Engineer: The target is a HigA family addiction module antidote protein from Alphaproteobacteria: MPRTRTHPGEVLREEFMKPLNLSANALALALRVPATRIGDIIRTEKPRAVTADTAIRLARYFGTSPEFWLNLQSAYDLSCTLADRGAAIERDVRPRKEVAA

The starting binder is a nanobody: EVQLVESGGGLVQPGGSLRLSCAASGRNFNIINDGWFRQAPGQEREFVALITGIYQPADYSDSAKGRFTISRDNAKNTVYLQMNSLKPEDTGVYFCAALDASPTLERYWGQGTQVTVSS

Computed backbone of the complex, before any changes:
């Protein structure tokens, strides 16, 4: 049974913002982005995706690589898509080099 | 005041392994993330690996991916870097770094441990 991976917004909220007592508004100001962007990324319901632009800003501010955030997002997206549509895609798309499958 | 002490460096043959340790002391255990950086003579200090404290996702440089593993033991207040398949290019001084949950958001550094990979 596939499990959804942790969204980068949860990591941002729990591992960075909460320990630093850093509000969404304060972080948004530091990153030079609208406050709603941060709030939407860290919310528990329908979290907003971390884009390359946001990943670069987070990386610079917190001292990670941009890929840290993007890889979390990709893992989340892949896990969700596999759970939701994986079987259908496997049925509909044949591998290019299918010889023994 | 946070103090970081690296250990585990040494001389190793190509293809060998080393495990670096970074013990933290004098802190309140609010370290947000820990990392490893390295510096070869005449080069800038470069990122190697980072790990967070709660969910512990790890971040690696391209040169470290697949060969190095960062891990964290919160009970011992210690971060590890397991380095496998070492190459001469990995030679340098390895520094432990920590991002502390303080209002200043400053990174603390250890003194470094020498890793030398040669035949």
């Amino acid at each position: 049974m596939p499990r959804t991976r942790t969204h980068p917004g949860e990591v941002l909220r729990e591992e960075f913002m909460k320990p630093l007592n850093l509000s969404a508004n304060a972080l948004a100001l530091a990153l030079r982005v609208p406050a709603t962007r941060i709030g939407d990324i860290i919310r528990t319901e329908k979290p907003r995706a971390v884009t390359a632009d946001t990943a670069i800003r987070l990386a610079r501010y917190f001292g990670t690589s941009p890929e840290f955030w993007l890889n979390l997002q990709s893992a989340y997206d892949l896990s969700c898509t596999l759970a939701d549509r994986g079987a259908a895609i496997e049925r509909d798309v044949r591998p290019r080099k299918e010889v023994a499958a | 005041e946070v103090q970081l002490v690296e250990s585990g460096g040494g001389l190793v043959q190509p293809g060998g392994s080393l495990r670096l340790s970074c013990a933290a002391s004098g802190r309140n255990f609010n370290i947000i993330n820990d990392g490893w950086f390295r510096q070869a003579p005449g080069q800038e200090r470069e990122f190697v690996a980072l790990i967070t404290g709660i969910y512990q996702p790890a971040d690696y440089s391209d040169s470290a991916k697949g060969r190095f593993t960062i891990s964290r033991d919160n009970a011992k207040n210690t971060v590890y870097l397991q380095m496998n398949s070492l190459k001469p290019e990995d030679t340098g001084v390895y520094f432990c770094a920590a991002l502390d949950a303080s209002p200043t958001l400053e990174r603390y550094w250890g003194q470094g441990t020498q890793v030398t990979v040669s035949s």

How does it sit on the target?

Analyst: Numbering each chain sequentially, without an antibody scheme, CDR2 residues 52 to 56 gather around target Glu15, hydrogen bonding to it largely through their backbone. Binder Pro57 lies against target Val11, Phe68 and Leu72. CDR1's Ile32 covers target Phe16 and Leu20, while CDR3 reaches target Pro19, Leu20, Tyr61 and Gly63. All structures and binding effects here are computed, and none has been tested by experiment.

Engineer: Does asparagine in place of Asp59, with isoleucine in place of Ser102, give the target a stronger partner than the starting design?

Analyst: No, a weaker one is predicted. Asp59, in CDR2, hydrogen bonds to the backbone and side chain of target Ser65 and rests on Phe68, whereas Ser102, in CDR3, only grazes target Leu20. The variant has no reliable modelled placement. Losing the carboxylate may weaken the hold on Ser65, but the two mutations cannot be separated.

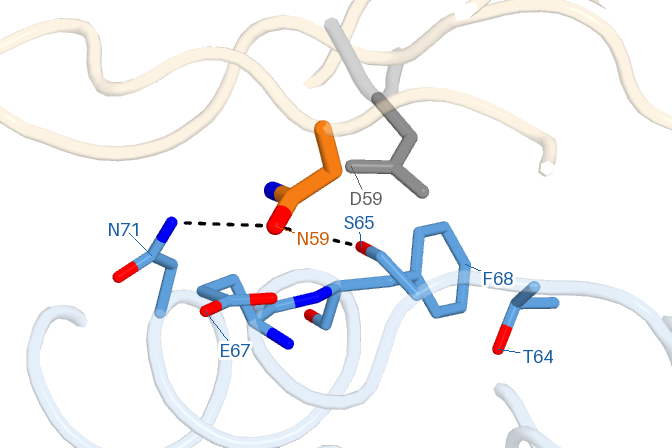
Asparagine in place of Asp59 near target Ser65 and Phe68, with the old side chain gray, the new one orange and target residues blue. The close-ups each come from a single predicted structure, whose polar contacts are dashed; only those that persist from model to model count as bonds in the text.

Engineer: Does threonine in place of Arg107 impair binding?

Analyst: Yes, predicted binding is impaired. This CDR3 arginine hydrogen bonds to the backbone of Gly63, in a target loop. With threonine the binder's position becomes uncertain, perhaps because the shorter side chain cannot reach that loop.

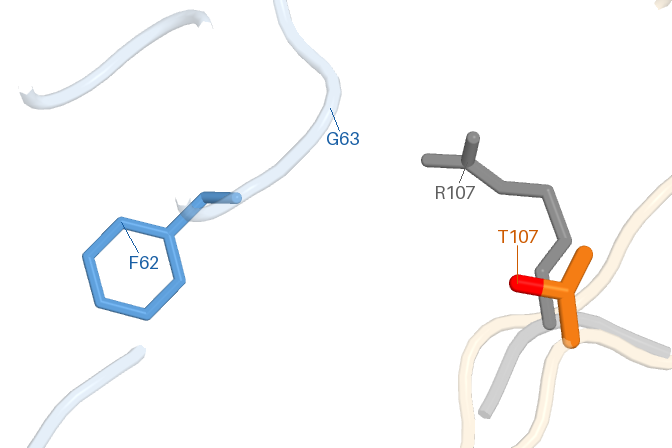
Threonine in place of Arg107, laid onto the earlier pose beside target Phe62 and Gly63.

Engineer: Say what tryptophan in place of Tyr55 does to the interaction.

Analyst: It loosens the modelled interaction. Tyr55, in CDR2, lies along a target helix against Glu10, Val11, Glu14 and Glu15, and hydrogen bonds to Glu10. Tryptophan yields no dependable pose. It is aromatic too, but larger and without the hydroxyl, so shape and hydrogen bonding may both matter.

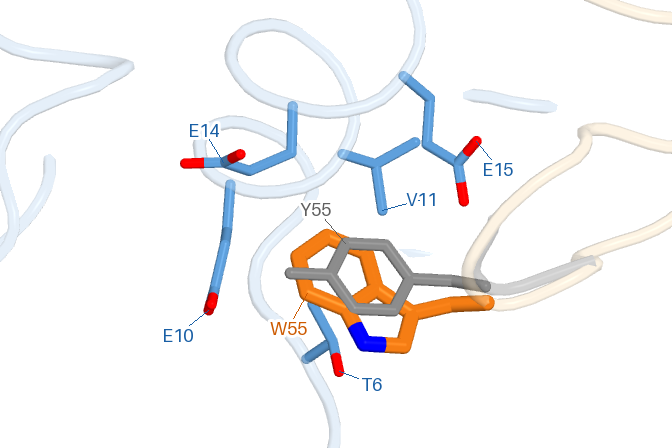
Tryptophan in place of Tyr55, with target Glu10, Val11, Glu14 and Glu15.

Engineer: Is binding diminished with glycine in place of Arg107?

Analyst: Yes, diminished in the prediction, with no clear docking position. Glycine has no side chain to offer the backbone of target Gly63. As with threonine, the result suggests that arginine's reach or charge is useful.

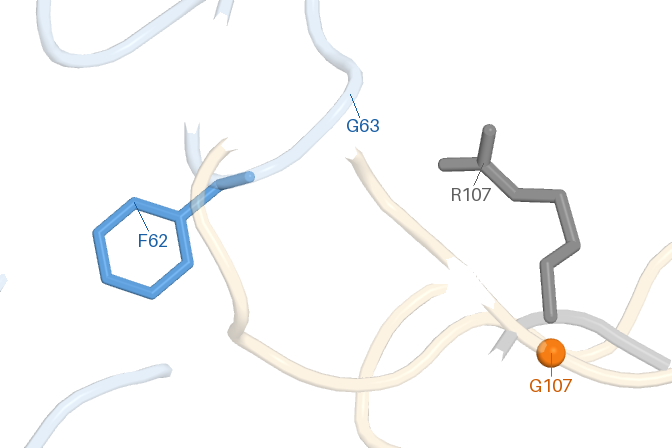
Glycine in place of Arg107, overlaid on the earlier pose near target Phe62 and Gly63.

Engineer: Can you tell me whether tryptophan in place of Asp59 improves or worsens binding?

Analyst: It worsens predicted binding and leaves the pose unresolved. A large ring might seem suited to target Phe68, but it cannot reproduce aspartate's acceptance of hydrogen bonds from target Ser65. This time the mutation stands alone, supporting a preference for the small acidic group.

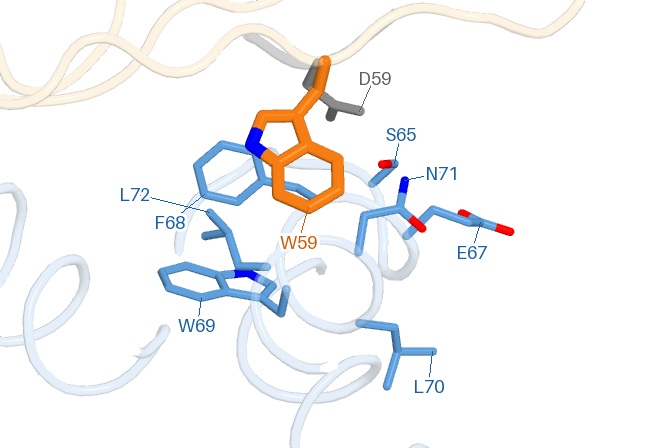
Tryptophan in place of Asp59, set onto the earlier pose by target Ser65, Glu67 and Phe68.

Engineer: Is lysine in place of Ile54, with alanine in place of Asp100, a neutral change?

Analyst: No, it is predicted to be beneficial, and both carry forward in the best design so far. Ile54, in CDR2, packs against target Glu15 and bonds to it through the backbone. Lysine keeps both contacts and adds a salt bridge to target Glu14. In CDR3, Asp100 only brushes target Leu20, and alanine makes no consistent contact. The salt bridge is a plausible cause, but removing an acid near an acidic target surface could also help.

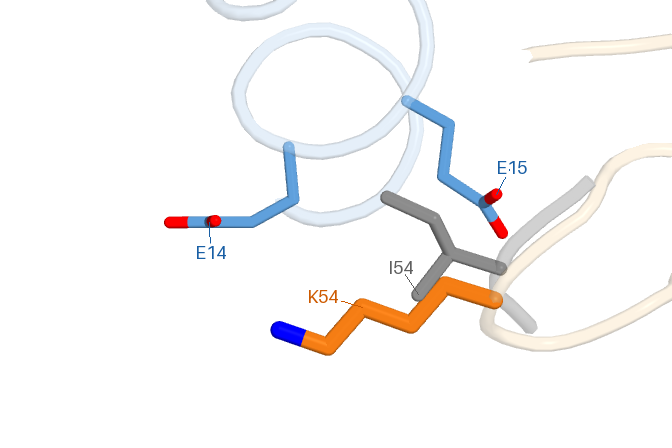
Lysine in place of Ile54, beside target Glu14 and Glu15.

Engineer: Does leucine in place of Ala101 make a stronger partner than the best design so far?

Analyst: No, a weaker one, as modelled. In the current design this CDR3 alanine just touches target Pro19. Leucine packs against target Leu20, and binder Arg107 regains its bond to target Gly63, which had faded in the current design. Meanwhile binder Tyr55 loses a contact it had picked up with target Thr6. These shifts do not clearly explain the decline, but added hydrophobic contact is no guarantee of improvement.

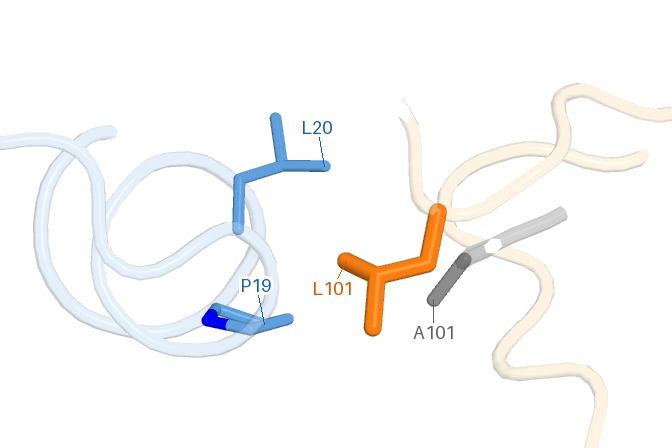
Leucine in place of Ala101 near target Pro19 and Leu20, with the old binder laid onto the new pose.

Engineer: Does isoleucine in place of both Thr52 and Leu105 impair binding?

Analyst: Yes, predicted binding is severely impaired, and no convincing pose remains. Thr52, in CDR2, hydrogen bonds to target Glu15 while fitting against Phe16 and Phe68. Leu105, in CDR3, rests on target Leu20. Isoleucine removes the hydroxyl at one position and moves the side chain's branch point at the other; either could be responsible.

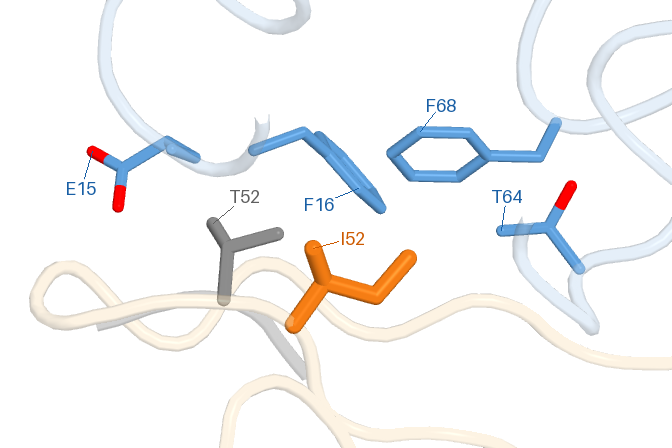
Isoleucine in place of Thr52, among target Glu15, Phe16 and Phe68.

Engineer: Say what glycine in place of Ile32, with leucine in place of Tyr55, does to the interaction.

Analyst: It greatly loosens the predicted interaction, leaving the placement in doubt. Binder Ile32 currently packs on target Pro19, which glycine has no side chain to cover. Leucine lacks Tyr55's flat ring and the hydroxyl for target Glu10. Both losses could contribute, in unknown shares.

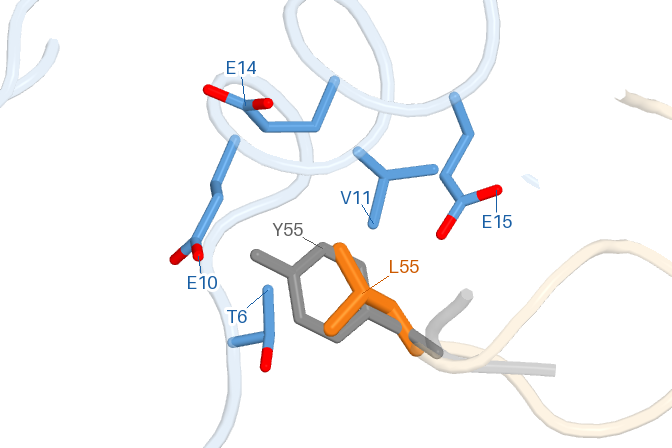
Leucine in place of Tyr55, with target Thr6, Glu10, Val11, Glu14 and Glu15.

Engineer: Is binding diminished with threonine in place of Tyr55 and leucine in place of Arg107?

Analyst: Yes, sharply diminished in the prediction, without a trustworthy pose. Threonine has a hydroxyl, but is probably too short to reach target Glu10 or cover the helix as tyrosine does. Arg107 only skims target Phe62 in the current design, and leucine removes its charge and hydrogen bond donors. Both positions have suffered from single mutations, so neither can take all the blame.

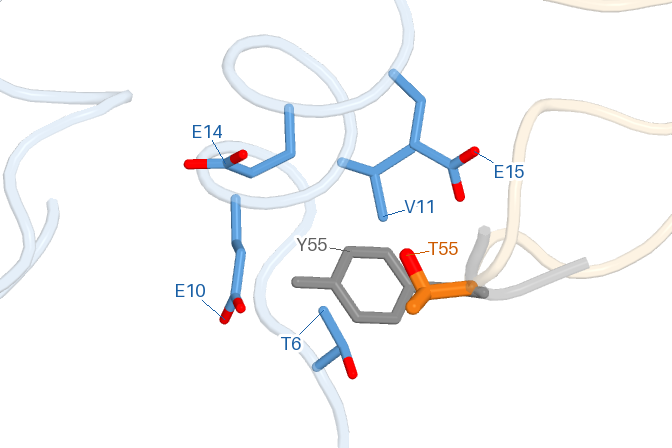
Threonine in place of Tyr55, laid onto the earlier pose along target Glu10, Val11, Glu14 and Glu15.

Engineer: Does proline in place of Ala58 improve or worsen binding?

Analyst: It worsens predicted binding substantially, and the binder finds no settled position. Ala58 has only a glancing contact with target Phe68, so contacts explain little. A second proline directly after binder Pro57 may constrain CDR2 unfavorably.

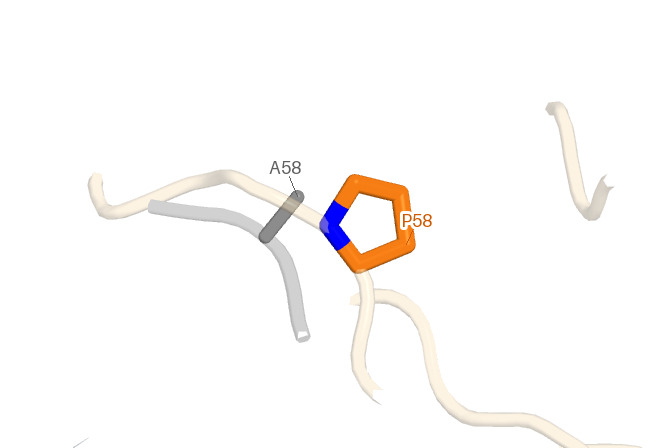
Proline in place of Ala58, with no target residue close enough to be drawn.

Engineer: Is lysine in place of Thr52 neutral for binding?

Analyst: No, it is predicted to be highly detrimental, with no credible pose. Lysine could in principle pair with target Glu15, but Thr52 also nestles against target Phe16 and Phe68. A long, charged side chain probably fits that space poorly.

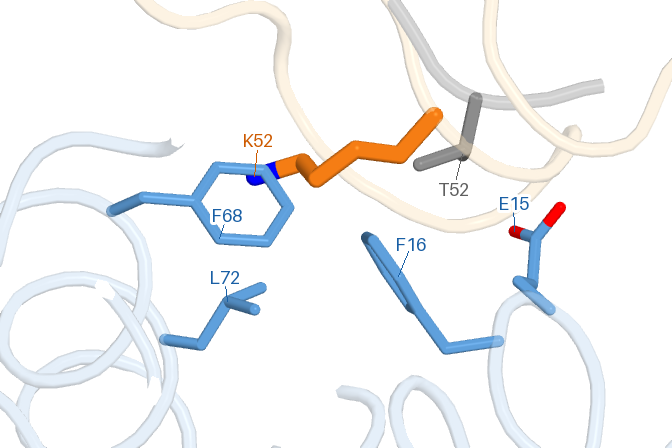
Lysine in place of Thr52, overlaid on the earlier pose among target Glu15, Phe16, Phe68 and Leu72.

Engineer: Does valine in place of Thr52, with alanine in place of Gly53, make a stronger partner?

Analyst: No, a weaker one is expected. Valine resembles threonine in shape and keeps the packing on target Glu15, Phe16 and Phe68, but loses the hydrogen bond to Glu15. The backbone bond from binder Gly53 to Glu15 also disappears, and binder Tyr55 lets go of target Thr6 and Glu10. Binder Asn30 gains a bond to target Pro19's backbone, and binder Asn33 and Leu99 engage target Phe62. Those gains apparently cannot offset the disturbed CDR2 network, whichever mutation disturbs it.

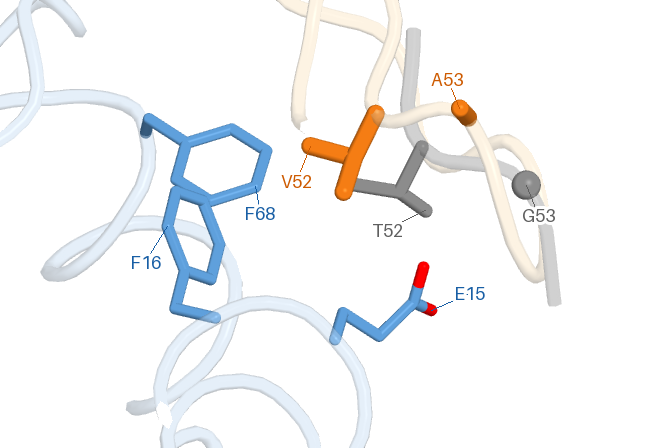
Valine in place of Thr52 and alanine in place of Gly53, near target Glu15, Phe16 and Phe68.

Engineer: Does isoleucine in place of Pro57 impair binding?

Analyst: No, it improves predicted binding and joins the best design so far. Isoleucine meets the same target residues as proline, Val11, Phe68 and Leu72, while binder Tyr55 loses its packing on target Thr6 and Val11. The contacts alone do not account for the gain. Isoleucine may fill this hydrophobic patch better or allow the backbone to relax.

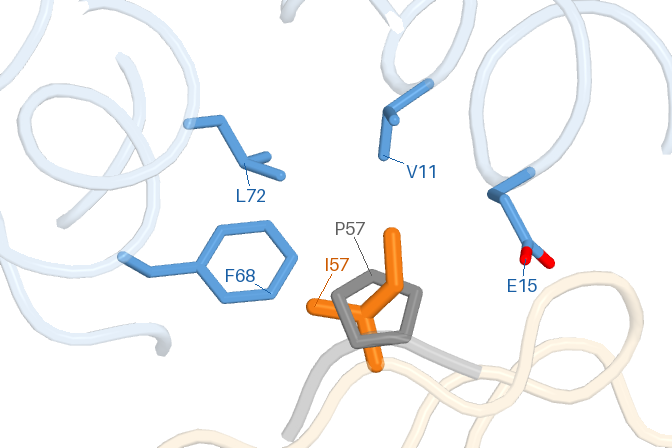
Isoleucine in place of Pro57, with target Val11, Phe68 and Leu72.

Engineer: Say what leucine in place of Asn33 does to the interaction.

Analyst: It tightens the modelled interaction and is kept. Asn33, in CDR1, hardly reaches target Phe16, whereas leucine packs against it. Binder Ala101 also settles onto target Pro19. A nonpolar side chain likely suits the phenylalanine ring better than a polar amide does.

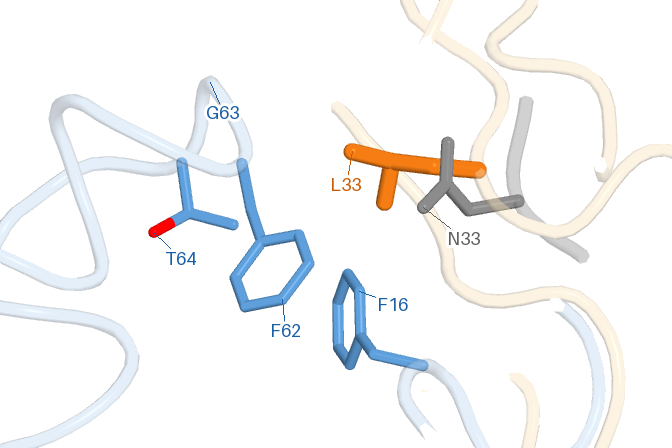
Leucine in place of Asn33, near target Phe16 and Phe62.

Engineer: Is binding diminished with threonine in place of Leu33 and tryptophan in place of Thr52?

Analyst: Yes, heavily diminished in the prediction, and the pose becomes unreliable. Both original residues pack on target Phe16. Threonine offers it less nonpolar surface than leucine, while tryptophan may crowd the site and lacks Thr52's hydroxyl for target Glu15. Their separate effects are unknown.

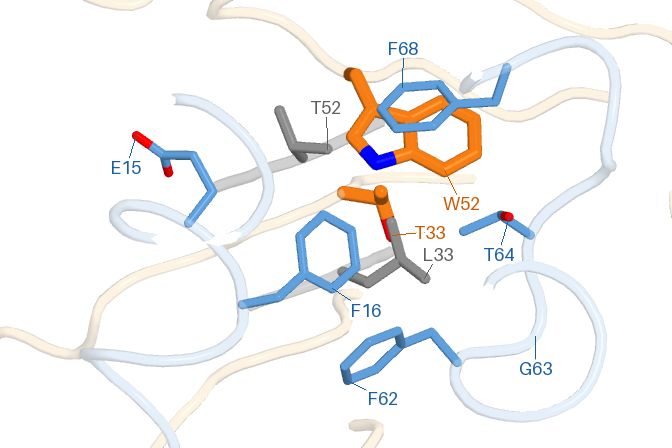
Tryptophan in place of Thr52 and threonine in place of Leu33, around target Glu15, Phe16 and Phe68.

Engineer: With binder Ile57 and Leu33 present, does proline in place of Ala58 improve or worsen binding?

Analyst: It improves predicted binding and is retained. Ala58 has no persistent target contact here, proline only brushes target Phe68, and binder Leu50 loses packing on target Thr64 and Phe68. Contacts therefore do not explain the gain. Proline may stiffen CDR2 helpfully now that it no longer follows another proline, though position 33 has also changed since the earlier attempt.

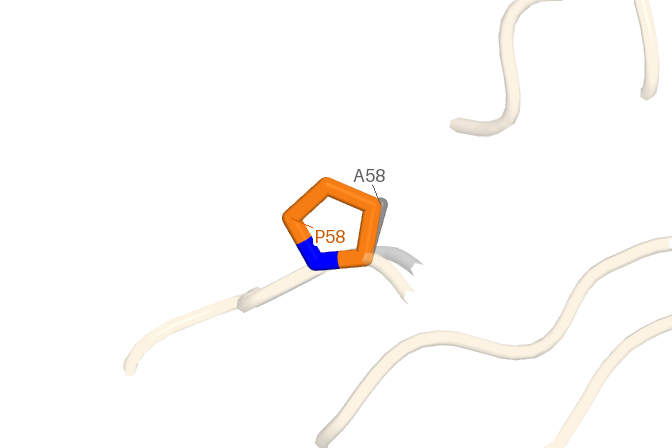
Proline in place of Ala58, again with no target residue near enough to show.

Engineer: Which design is best overall?

Analyst: The one carrying Leu33, Lys54, Ile57, Pro58 and Ala100. It has a confidently modelled interface and is predicted to bind far better than the start. Its sequence is: EVQLVESGGGLVQPGGSLRLSCAASGRNFNIILDGWFRQAPGQEREFVALITGKYQIPDYSDSAKGRFTISRDNAKNTVYLQMNSLKPEDTGVYFCAALAASPTLERYWGQGTQVTVSS

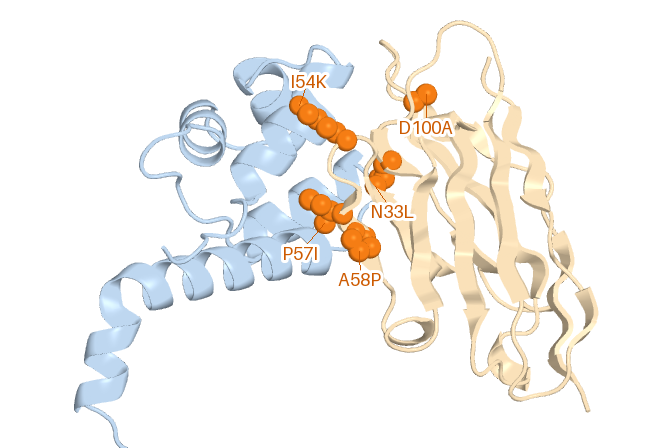
The whole final complex, with the target pale blue, the binder pale orange and side chains that differ from the start as orange spheres.

Engineer: What does this target want from a binder?

Analyst: The predictions favor a CDR2 that surrounds target Glu15 with hydrogen bonds, from a small hydroxyl side chain at binder position 52 and the backbones of Gly53, Lys54 and Tyr55. Tyrosine also serves target Glu10, and lysine pairs with target Glu14, although its benefit is seen only alongside binder Ala100.

Around that polar center they favor aliphatic packing: binder Ile57 on target Val11, Phe68 and Leu72; binder Ile32 and Leu33 on target Phe16; and binder Ala101 and Leu105 on target Pro19 and Leu20, respectively. The target's loop is best met by binder Asp59 at Ser65 and by a long donor, binder Arg107, which ends up bonded to target Phe62's backbone.

They disfavor a long or bulky residue at binder position 52, tryptophan at 55 or 59, leucine at 101 and a shortened side chain at 107. Proline at 58 depends on its surroundings: it is favored with Ile57 and Leu33, and strongly disfavored with Pro57 and Asn33.